Client: The target is a nuclear transport factor 2 family protein from Sphingobium.

Target sequence: MQETKHRTAIEILSDFYEKESIFLSPEGGDFSILAENIHPDCVMYQSTSLPYGGEWKGPQGFHDWMKAFGETFSRVDVIESEMLDCGDVVVSRITADATARATGKDLTYQVLQYVKCVDGQLYEFRPYYWDIPALLEALG

Starting minibinder: MPGDFHFAFVAYRAEQLAIKHFPDAKQFNFLFRRTDDGWVVTVENLDTGETHIFIFDRKANNLN

Co-folded model of the target and the binder:
Amino acid sequence: MQETKHRTAIEILSDFYEKESIFLSPEGGDFSILAENIHPDCVMYQSTSLPYGGEWKGPQGFHDWMKAFGETFSRVDVIESEMLDCGDVVVSRITADATARATGKDLTYQVLQYVKCVDGQLYEFRPYYWDIPALLEALG
Amino acid sequence: MPGDFHFAFVAYRAEQLAIKHFPDAKQFNFLFRRTDDGWVVTVENLDTGETHIFIFDRKANNLN
């Protein structure tokens, strides 16, 4: 039954979250688990104002982005997320608590994130930060 | 992503529970809210407007 159902972007993203948790766990995992779910032409568009800004392409780009993001924040905890099912797109309104690595400062930030899926894979990530100036101030 | 293991587990588990709870539903909205004791997740079945609430502890164990 489920084999014939077209998977929505929420379903694909939720599966990706589970695999991400395995990769980041103390047991670890190979990035290939995550790479399977990332379209070869996927692009993550991060605001150029940020230290991890720019376009991050394909599974390798996503992996490189994770390193840059981890160099920026020592801790990121989602405290609220609203996921809106738009079929092959999921829009998430996210509030996160974080610690800036360079300054040790704690901050709270908000992101509206657009995620599009193509052929059952993550194809486009586009986070829009509510207040980049405030974020940059905490980052130092 | 980094440091957000509990949310990711809650997100995955809530999606699985929603499919089971609403087996004929095609689309869902989710609202995840962290509380002092864990998570409260509101799931809306977009086909019917019906909602359901899943409660998780801080280790992402479903409590209801």

Consultant: All the structures and outcomes here are a model's predictions, with no experimental test behind them.

Client: The first step is L31F in the binder's first strand, where the leucine rests against target E80 and E82. What happens?

Consultant: Predicted binding is weaker, so L31 stays. The phenylalanine meets the same glutamates, suggesting that its ring adds bulk without finding anything useful on this acidic surface.

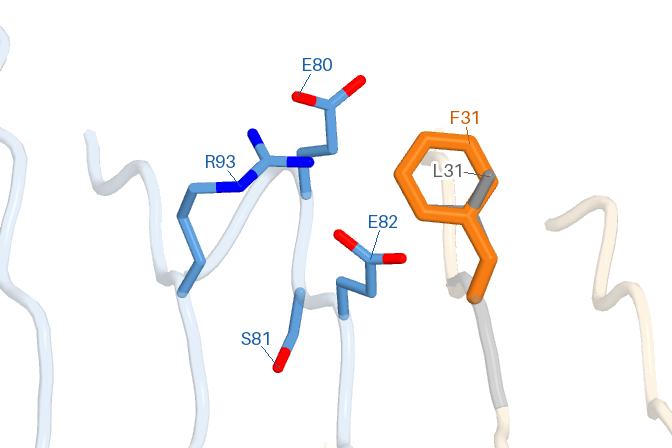
L31F is shown with target E80, S81, E82 and R93, the old side chain in gray, the new one in orange and target residues in blue. Here and below, any dashes link polar atoms that lie close in one sampled model; a bond that most other predictions lack is treated as absent in the text.

Client: What about M1R with Q27N? Both sit in binder loops, M1 grazing target E20 and L24, and Q27 touching target D85.

Consultant: The pair ranks far lower and is dropped. The model cannot place this binder reliably, so there are no contacts to show which change is responsible.

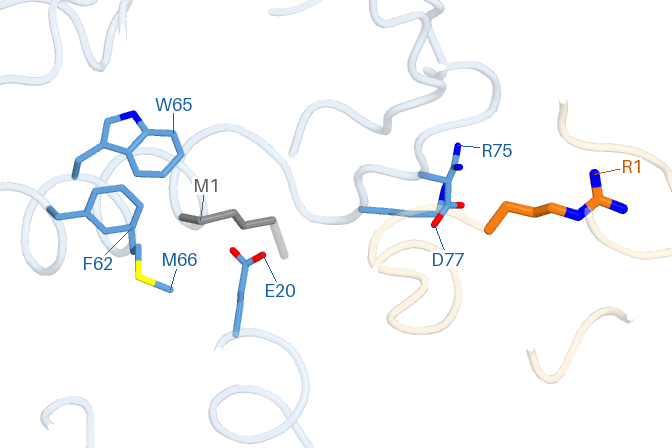
M1R is laid onto the earlier design's pose, near target E20, M66, R75 and D77.

Client: Next come F7W, A25Y and F32M. F7, in the binder's first helix, touches target Y17, V78 and S81. Loop residue A25 has no stable partner, while strand residue F32 lies against target S81 and M83 and bonds to S81 through their backbones.

Consultant: Predicted binding is much weaker, and none is kept. Y25 gains a hydrogen bond to target E11, but W7 loses target S81 and M32 retains only the backbone bond. Poorer packing at 7 and 32 may outweigh the new bond.

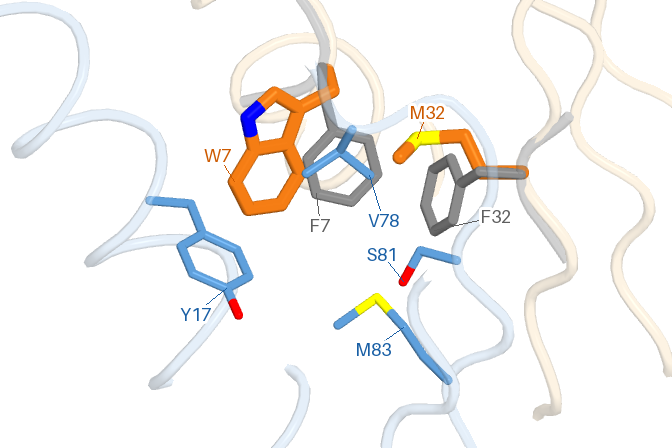
F32M and F7W appear with target Y17, V78, S81 and M83.

Client: And F30V with F32W? Binder F30 touches target I10 and pairs with the backbone of target M83, just along the strand from F32's contacts with target S81 and M83.

Consultant: By the model, this is far less likely to bind, so both phenylalanines stay. The replacements keep the same partners, although binder R33 loses its packing against target E80. Shrinking one side chain while enlarging the other may shift the strand's fit.

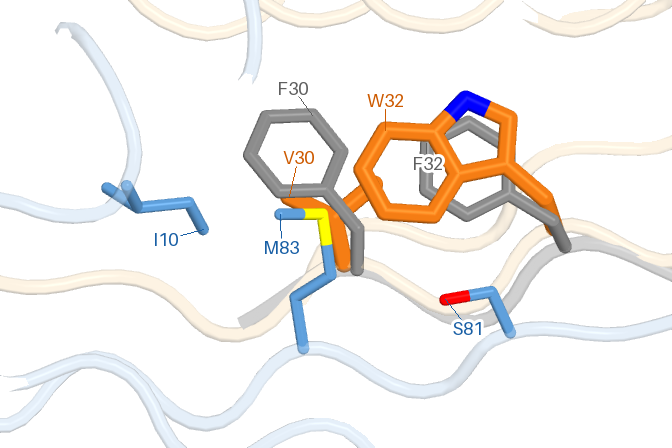
F32W and F30V are drawn beside target I10, S81 and M83.

Client: How do G3M and N29F fare? Binder G3 brushes target V76 and D77, while N29 touches target L84 and hydrogen-bonds to the backbone of target D85.

Consultant: They rank far lower and are discarded. M3 finds no lasting contact. F29 touches target E82 and L84, but its ring cannot make the asparagine's hydrogen bond, and binder F7 loses target Y17. These losses could explain the drop, despite new backbone bonding to target D85 from binder Q27 and F28.

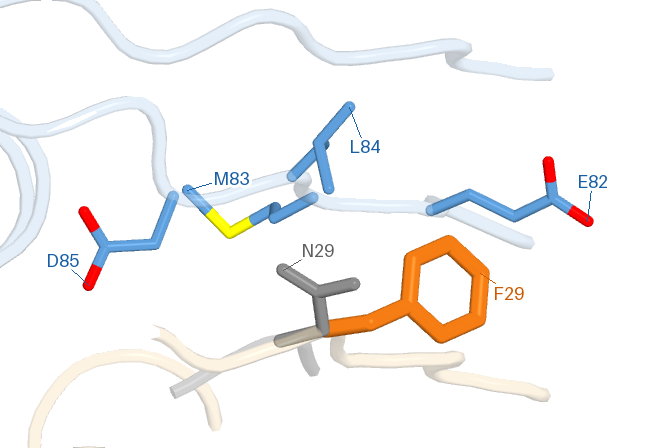
N29F is shown with target E82, M83, L84 and D85.

Client: Take P2Y with A8F. Binder P2 lightly contacts target R75 and V76, and A8 sits against target Y17.

Consultant: Predicted binding is much weaker, so the starting design stands. No reliable bound arrangement emerges. Two large rings might crowd the interface, but that is only a guess.

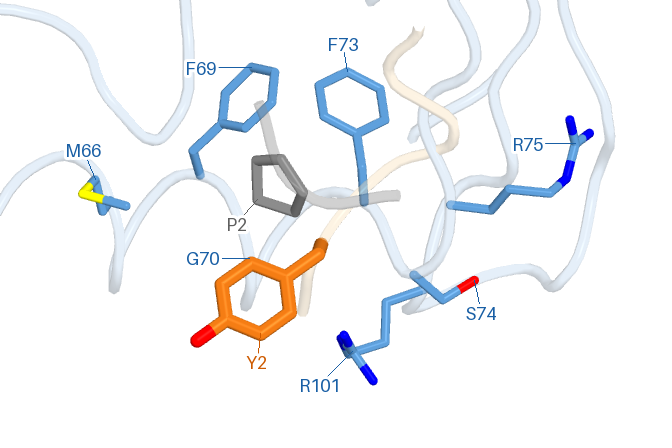
P2Y is laid onto the earlier design's pose, near target M66, F69, F73 and R75.

Client: What does M1N do alone, given the methionine's faint contact with target E20 and L24?

Consultant: The rank is essentially unchanged, and M1 stays. The asparagine only skims target L24 and S74, so this end of the binder probably contributes little here.

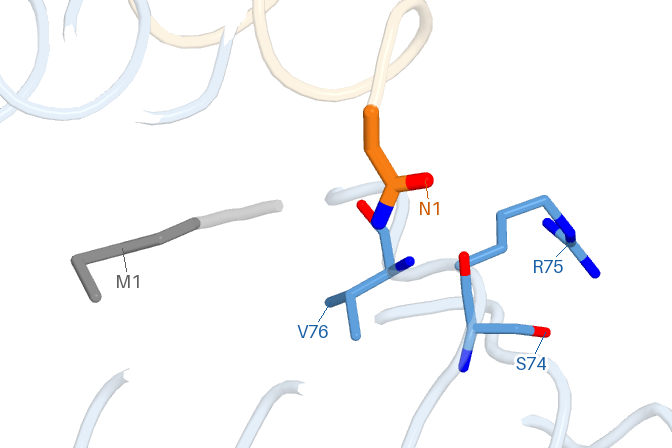
M1N appears near target S74, R75 and V76, with the old binder laid onto the new pose.

Client: Then F7M and A8V? Both old residues touch target Y17, and F7 also reaches target V78 and S81.

Consultant: That variant ranks far lower and is set aside. V8 still meets target Y17, but M7 holds only target V78. The phenyl ring seems to span this patch better than a flexible chain, though the valine, which suits helices less than alanine does, may share the blame.

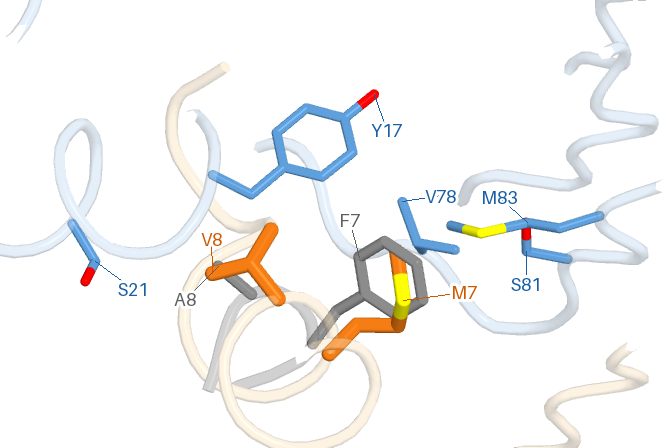
F7M and A8V are drawn with target Y17, S21, V78, S81 and M83.

Client: Now F5M with F32H. F5, in the binder's first helix, has no consistent target contact, and F32 lies against target S81 and M83.

Consultant: Predicted binding is stronger, making this the best design so far. M5 reaches target S21 and S25. H32 keeps the old contacts and adds a hydrogen bond to the backbone of target S81, while binder D4 now touches target D77. Either the helix's extra reach or the polar ring could be helping.

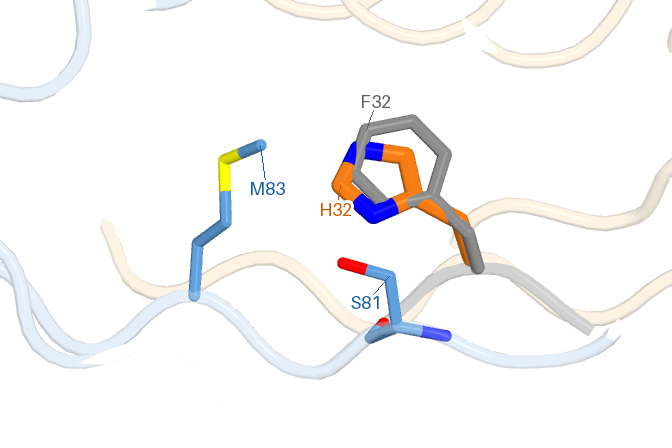
F32H is shown beside target S81 and M83.

Client: On that design, what about Y12F? The binder's tyrosine lies along target helix residues S14, D15 and E18.

Consultant: It ranks about level, so Y12 remains. Phenylalanine touches the same residues, which suggests the hydroxyl adds little.

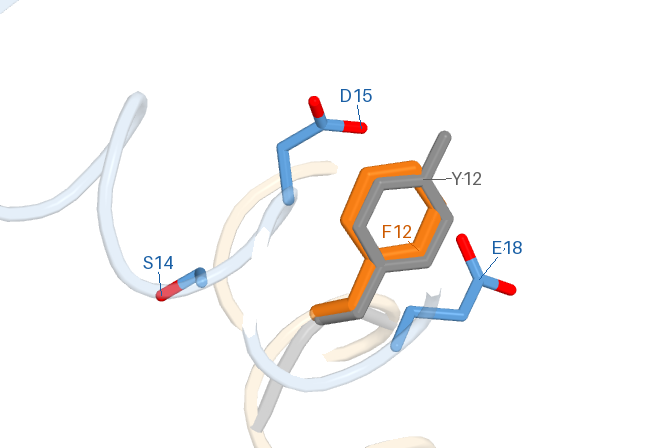
Y12F appears with target S14, D15 and E18.

Client: And L46R, in a binder loop where the leucine just grazes target D85?

Consultant: The model makes it less likely to bind, and L46 stays. The arginine hydrogen-bonds to the backbone of target D85. That looks favorable, so the contacts do not explain the decline.

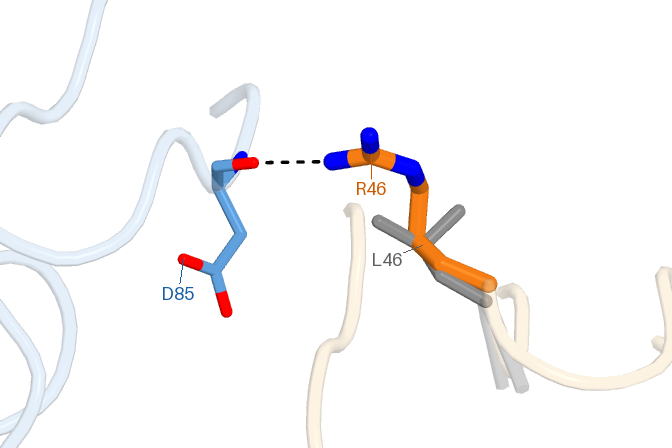
L46R is drawn next to target D85.

Client: What happens with R33L? This arginine in the binder's first strand forms a salt bridge with target E80.

Consultant: Predicted binding is far weaker, so R33 is retained. The model no longer settles on a dependable complex. Leucine cannot pair with a negative charge, and the salt bridge probably helps position the binder along the target's acidic strand.

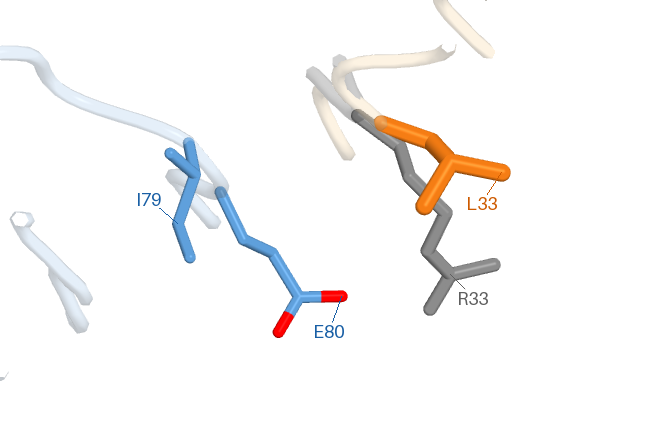
R33L is laid onto the earlier design's pose, beside target I79 and E80.

Client: How about F9R? That binder helix residue rests on target E18 and S21.

Consultant: It ranks higher and joins the best design so far. R9 only brushes target S21, and binder P2 and D4 lose contact with target F69 and D77 respectively, so added packing is not the explanation. A positive side chain may suit this acidic neighborhood better than a hydrophobic ring, although no salt bridge appears.

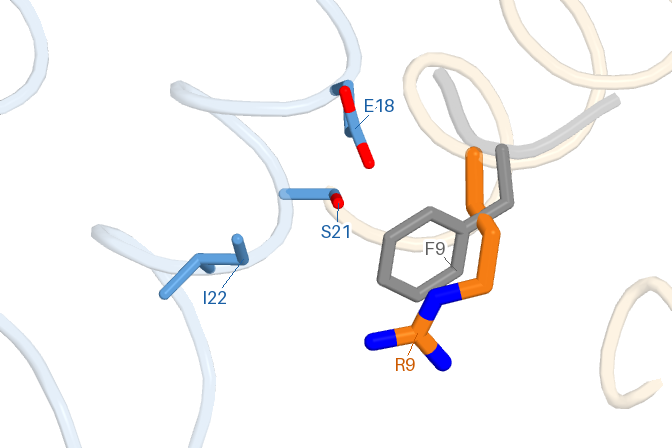
F9R is shown with target E18, S21 and I22.

Client: Next are F30M and R34N. Binder F30 touches target I10 and pairs with the backbone of target M83. R34 both touches target I79 and pairs with its backbone.

Consultant: Predicted binding is about the same, and neither is adopted. Those contacts survive, and N34 adds a hydrogen bond to the backbone of target V78, while binder H32 loses packing against target S81. Methionine may be an adequate hydrophobic substitute, and backbone pairing needs no particular side chain.

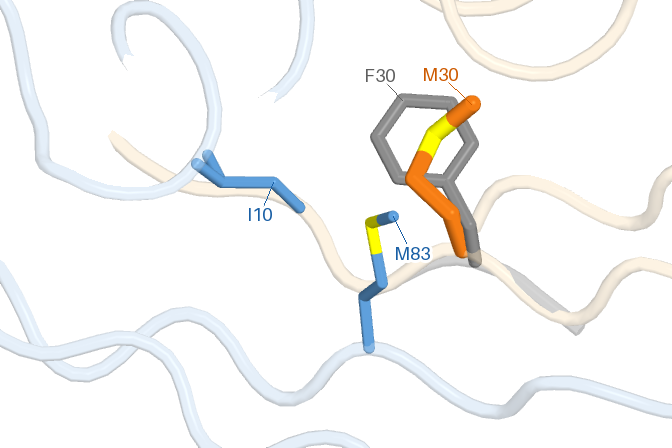
F30M appears beside target I10 and M83.

Client: What of M5V, F30N and H32W together? Binder M5 now touches target S21, L24 and S25, and F30 covers target I10. H32 touches target S81 and M83, with its extra bond to S81.

Consultant: The combination ranks lower and is left behind. V5 loses target S25, and N30 trades target I10 for packing against M83. W32 spreads along target V78 to S81, giving up M83 and the extra bond. Losing the hydrophobic contact with target I10 is one plausible cause among several.

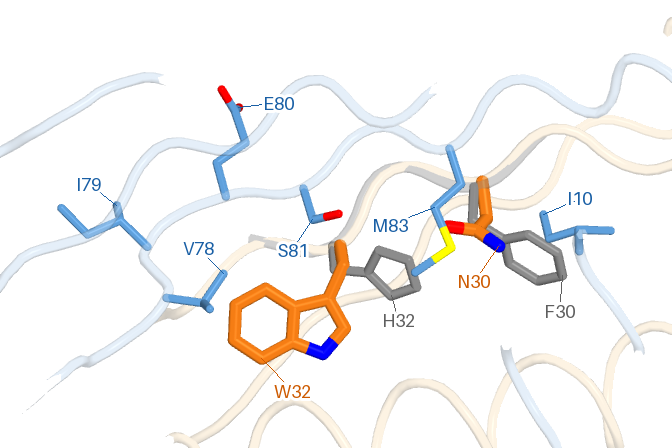
H32W and F30N are drawn with target I10, V78, I79, E80, S81 and M83.

Client: And A8L, H32F and W39M? Binder A8 touches target Y17 and S21, H32 sits on target S81 and M83, and W39, in the binder's second strand, contacts target V78.

Consultant: This is more likely to bind, by the model, and all three enter the best design so far. L8 extends to target E20 while keeping Y17 and S21. F32 keeps the packing and backbone pairing without histidine's extra bond, and M39 scarcely reaches target V78. Binder P2 and D4 regain target F69 and D77. Leucine may fill the space between the helices better, but no single change can be credited.

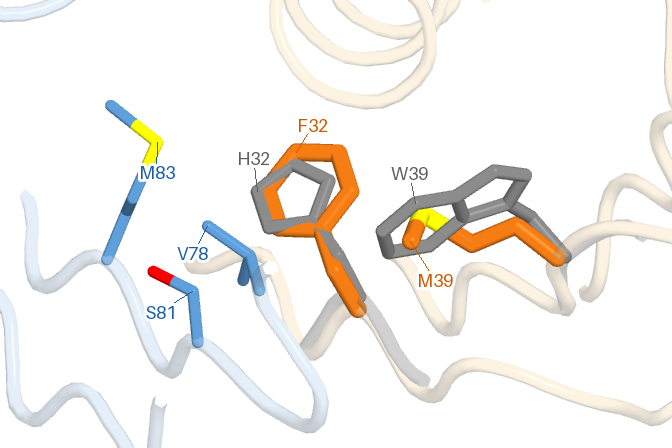
H32F and W39M are shown with target V78, S81 and M83.

Client: What does Y12F do in this setting, where the tyrosine still meets target S14, D15 and E18?

Consultant: Predicted binding hardly moves, so Y12 is kept. The ring holds the same partners, again implying a dispensable hydroxyl, and binder P2 picks up target M66 without evident benefit.

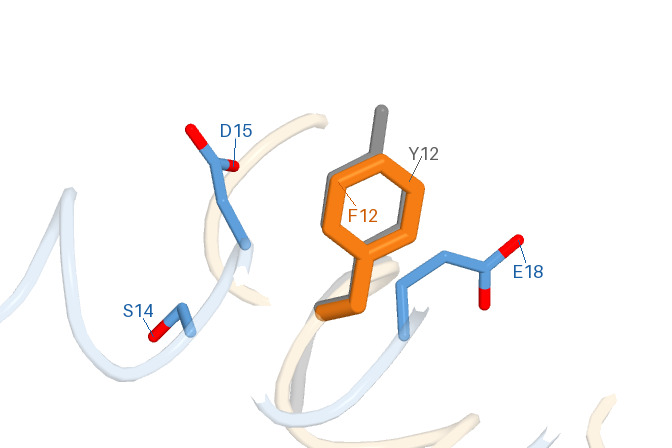
Y12F is drawn against target S14, D15 and E18.

Client: Suppose Y12F, on that same patch, comes with F28L and L46A. Binder F28 bonds through its backbone to target D85, which L46 lightly touches.

Consultant: The rank is similar, and none carries forward. F12 and L28 preserve the old contacts, A46 has no regular partner, and binder I19 gains target E11. Position 28 probably tolerates the change because its bond comes from the backbone.

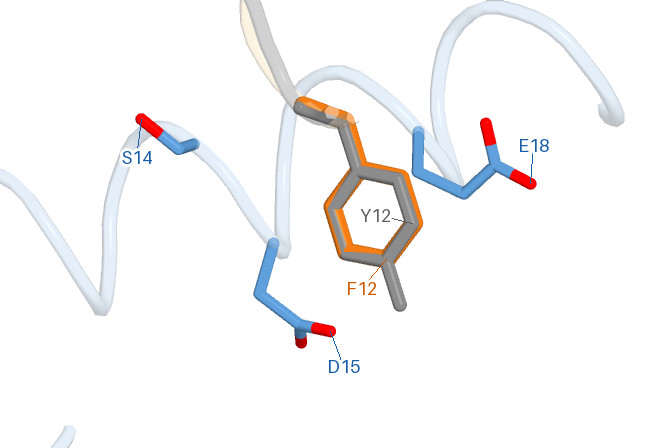
Y12F is shown alongside target S14, D15 and E18.

Client: What about L8A, A11V and Y12F? Binder L8 touches target Y17, E20 and S21, A11 touches target Y17, and Y12 lies on target S14, D15 and E18.

Consultant: By the model, it is about as likely to bind, so the best design so far stands. A8 keeps only target Y17, which binder F7 loses. V11 adds target S14 and M83, and F12 keeps its partners. The gain at 11 may offset the loss at 8.

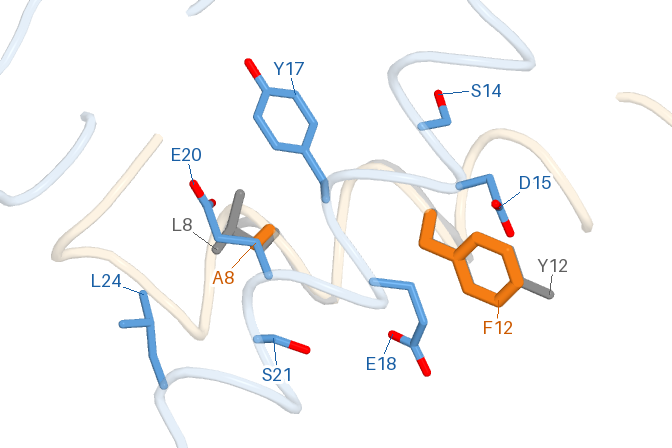
L8A and Y12F appear with target S14, D15, Y17, E18, E20 and S21.

Client: Which design ranks highest overall?

Consultant: The one carrying F5M, A8L, F9R and W39M, with phenylalanine back at 32. It ranks far higher than the start, and its interface is predicted with confidence.

Its sequence is: MPGDMHFLRVAYRAEQLAIKHFPDAKQFNFLFRRTDDGMVVTVENLDTGETHIFIFDRKANNLN

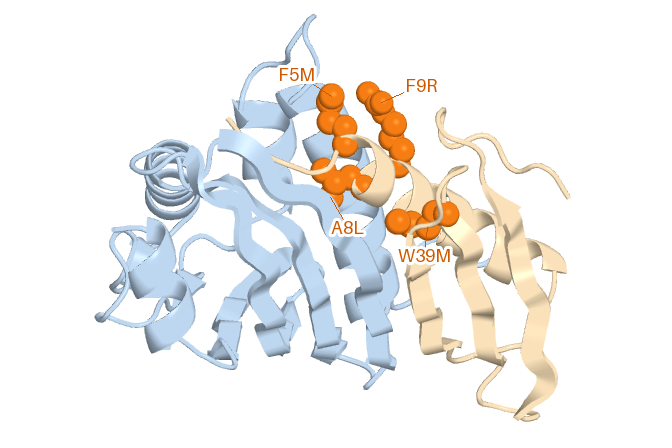
The whole final complex shows the target in pale blue, the binder in pale orange and side chains that differ from the start as orange spheres.

Client: So what does this target want from a binder?

Consultant: The predictions favor a binder strand, residues 28 to 34, hydrogen-bonded along target V78 to D85. They favor a sizeable hydrophobic side chain at 30, phenylalanine or perhaps methionine, over target I10, and a single ring at 32, phenylalanine or histidine, over target S81 and M83. Single changes support keeping leucine at 31 and especially arginine at 33, opposite target E80. Asparagine at 29 supplies a bond to the backbone of target D85.

On the binder's helix, they favor F7 bridging target Y17, V78 and S81, methionine at 5 near target L24 and S25, and arginine over phenylalanine at 9. Leucine at 8, or alanine there with valine at 11, suits target Y17, and either tyrosine or phenylalanine serves at 12.

They disfavor losing the salt bridge at 33 or putting phenylalanine at 31. Variants that replace F7 or N29, put valine or asparagine at 30, or put tryptophan or methionine at 32 also rank lower, though each of those changes comes with others, so its own cost is uncertain.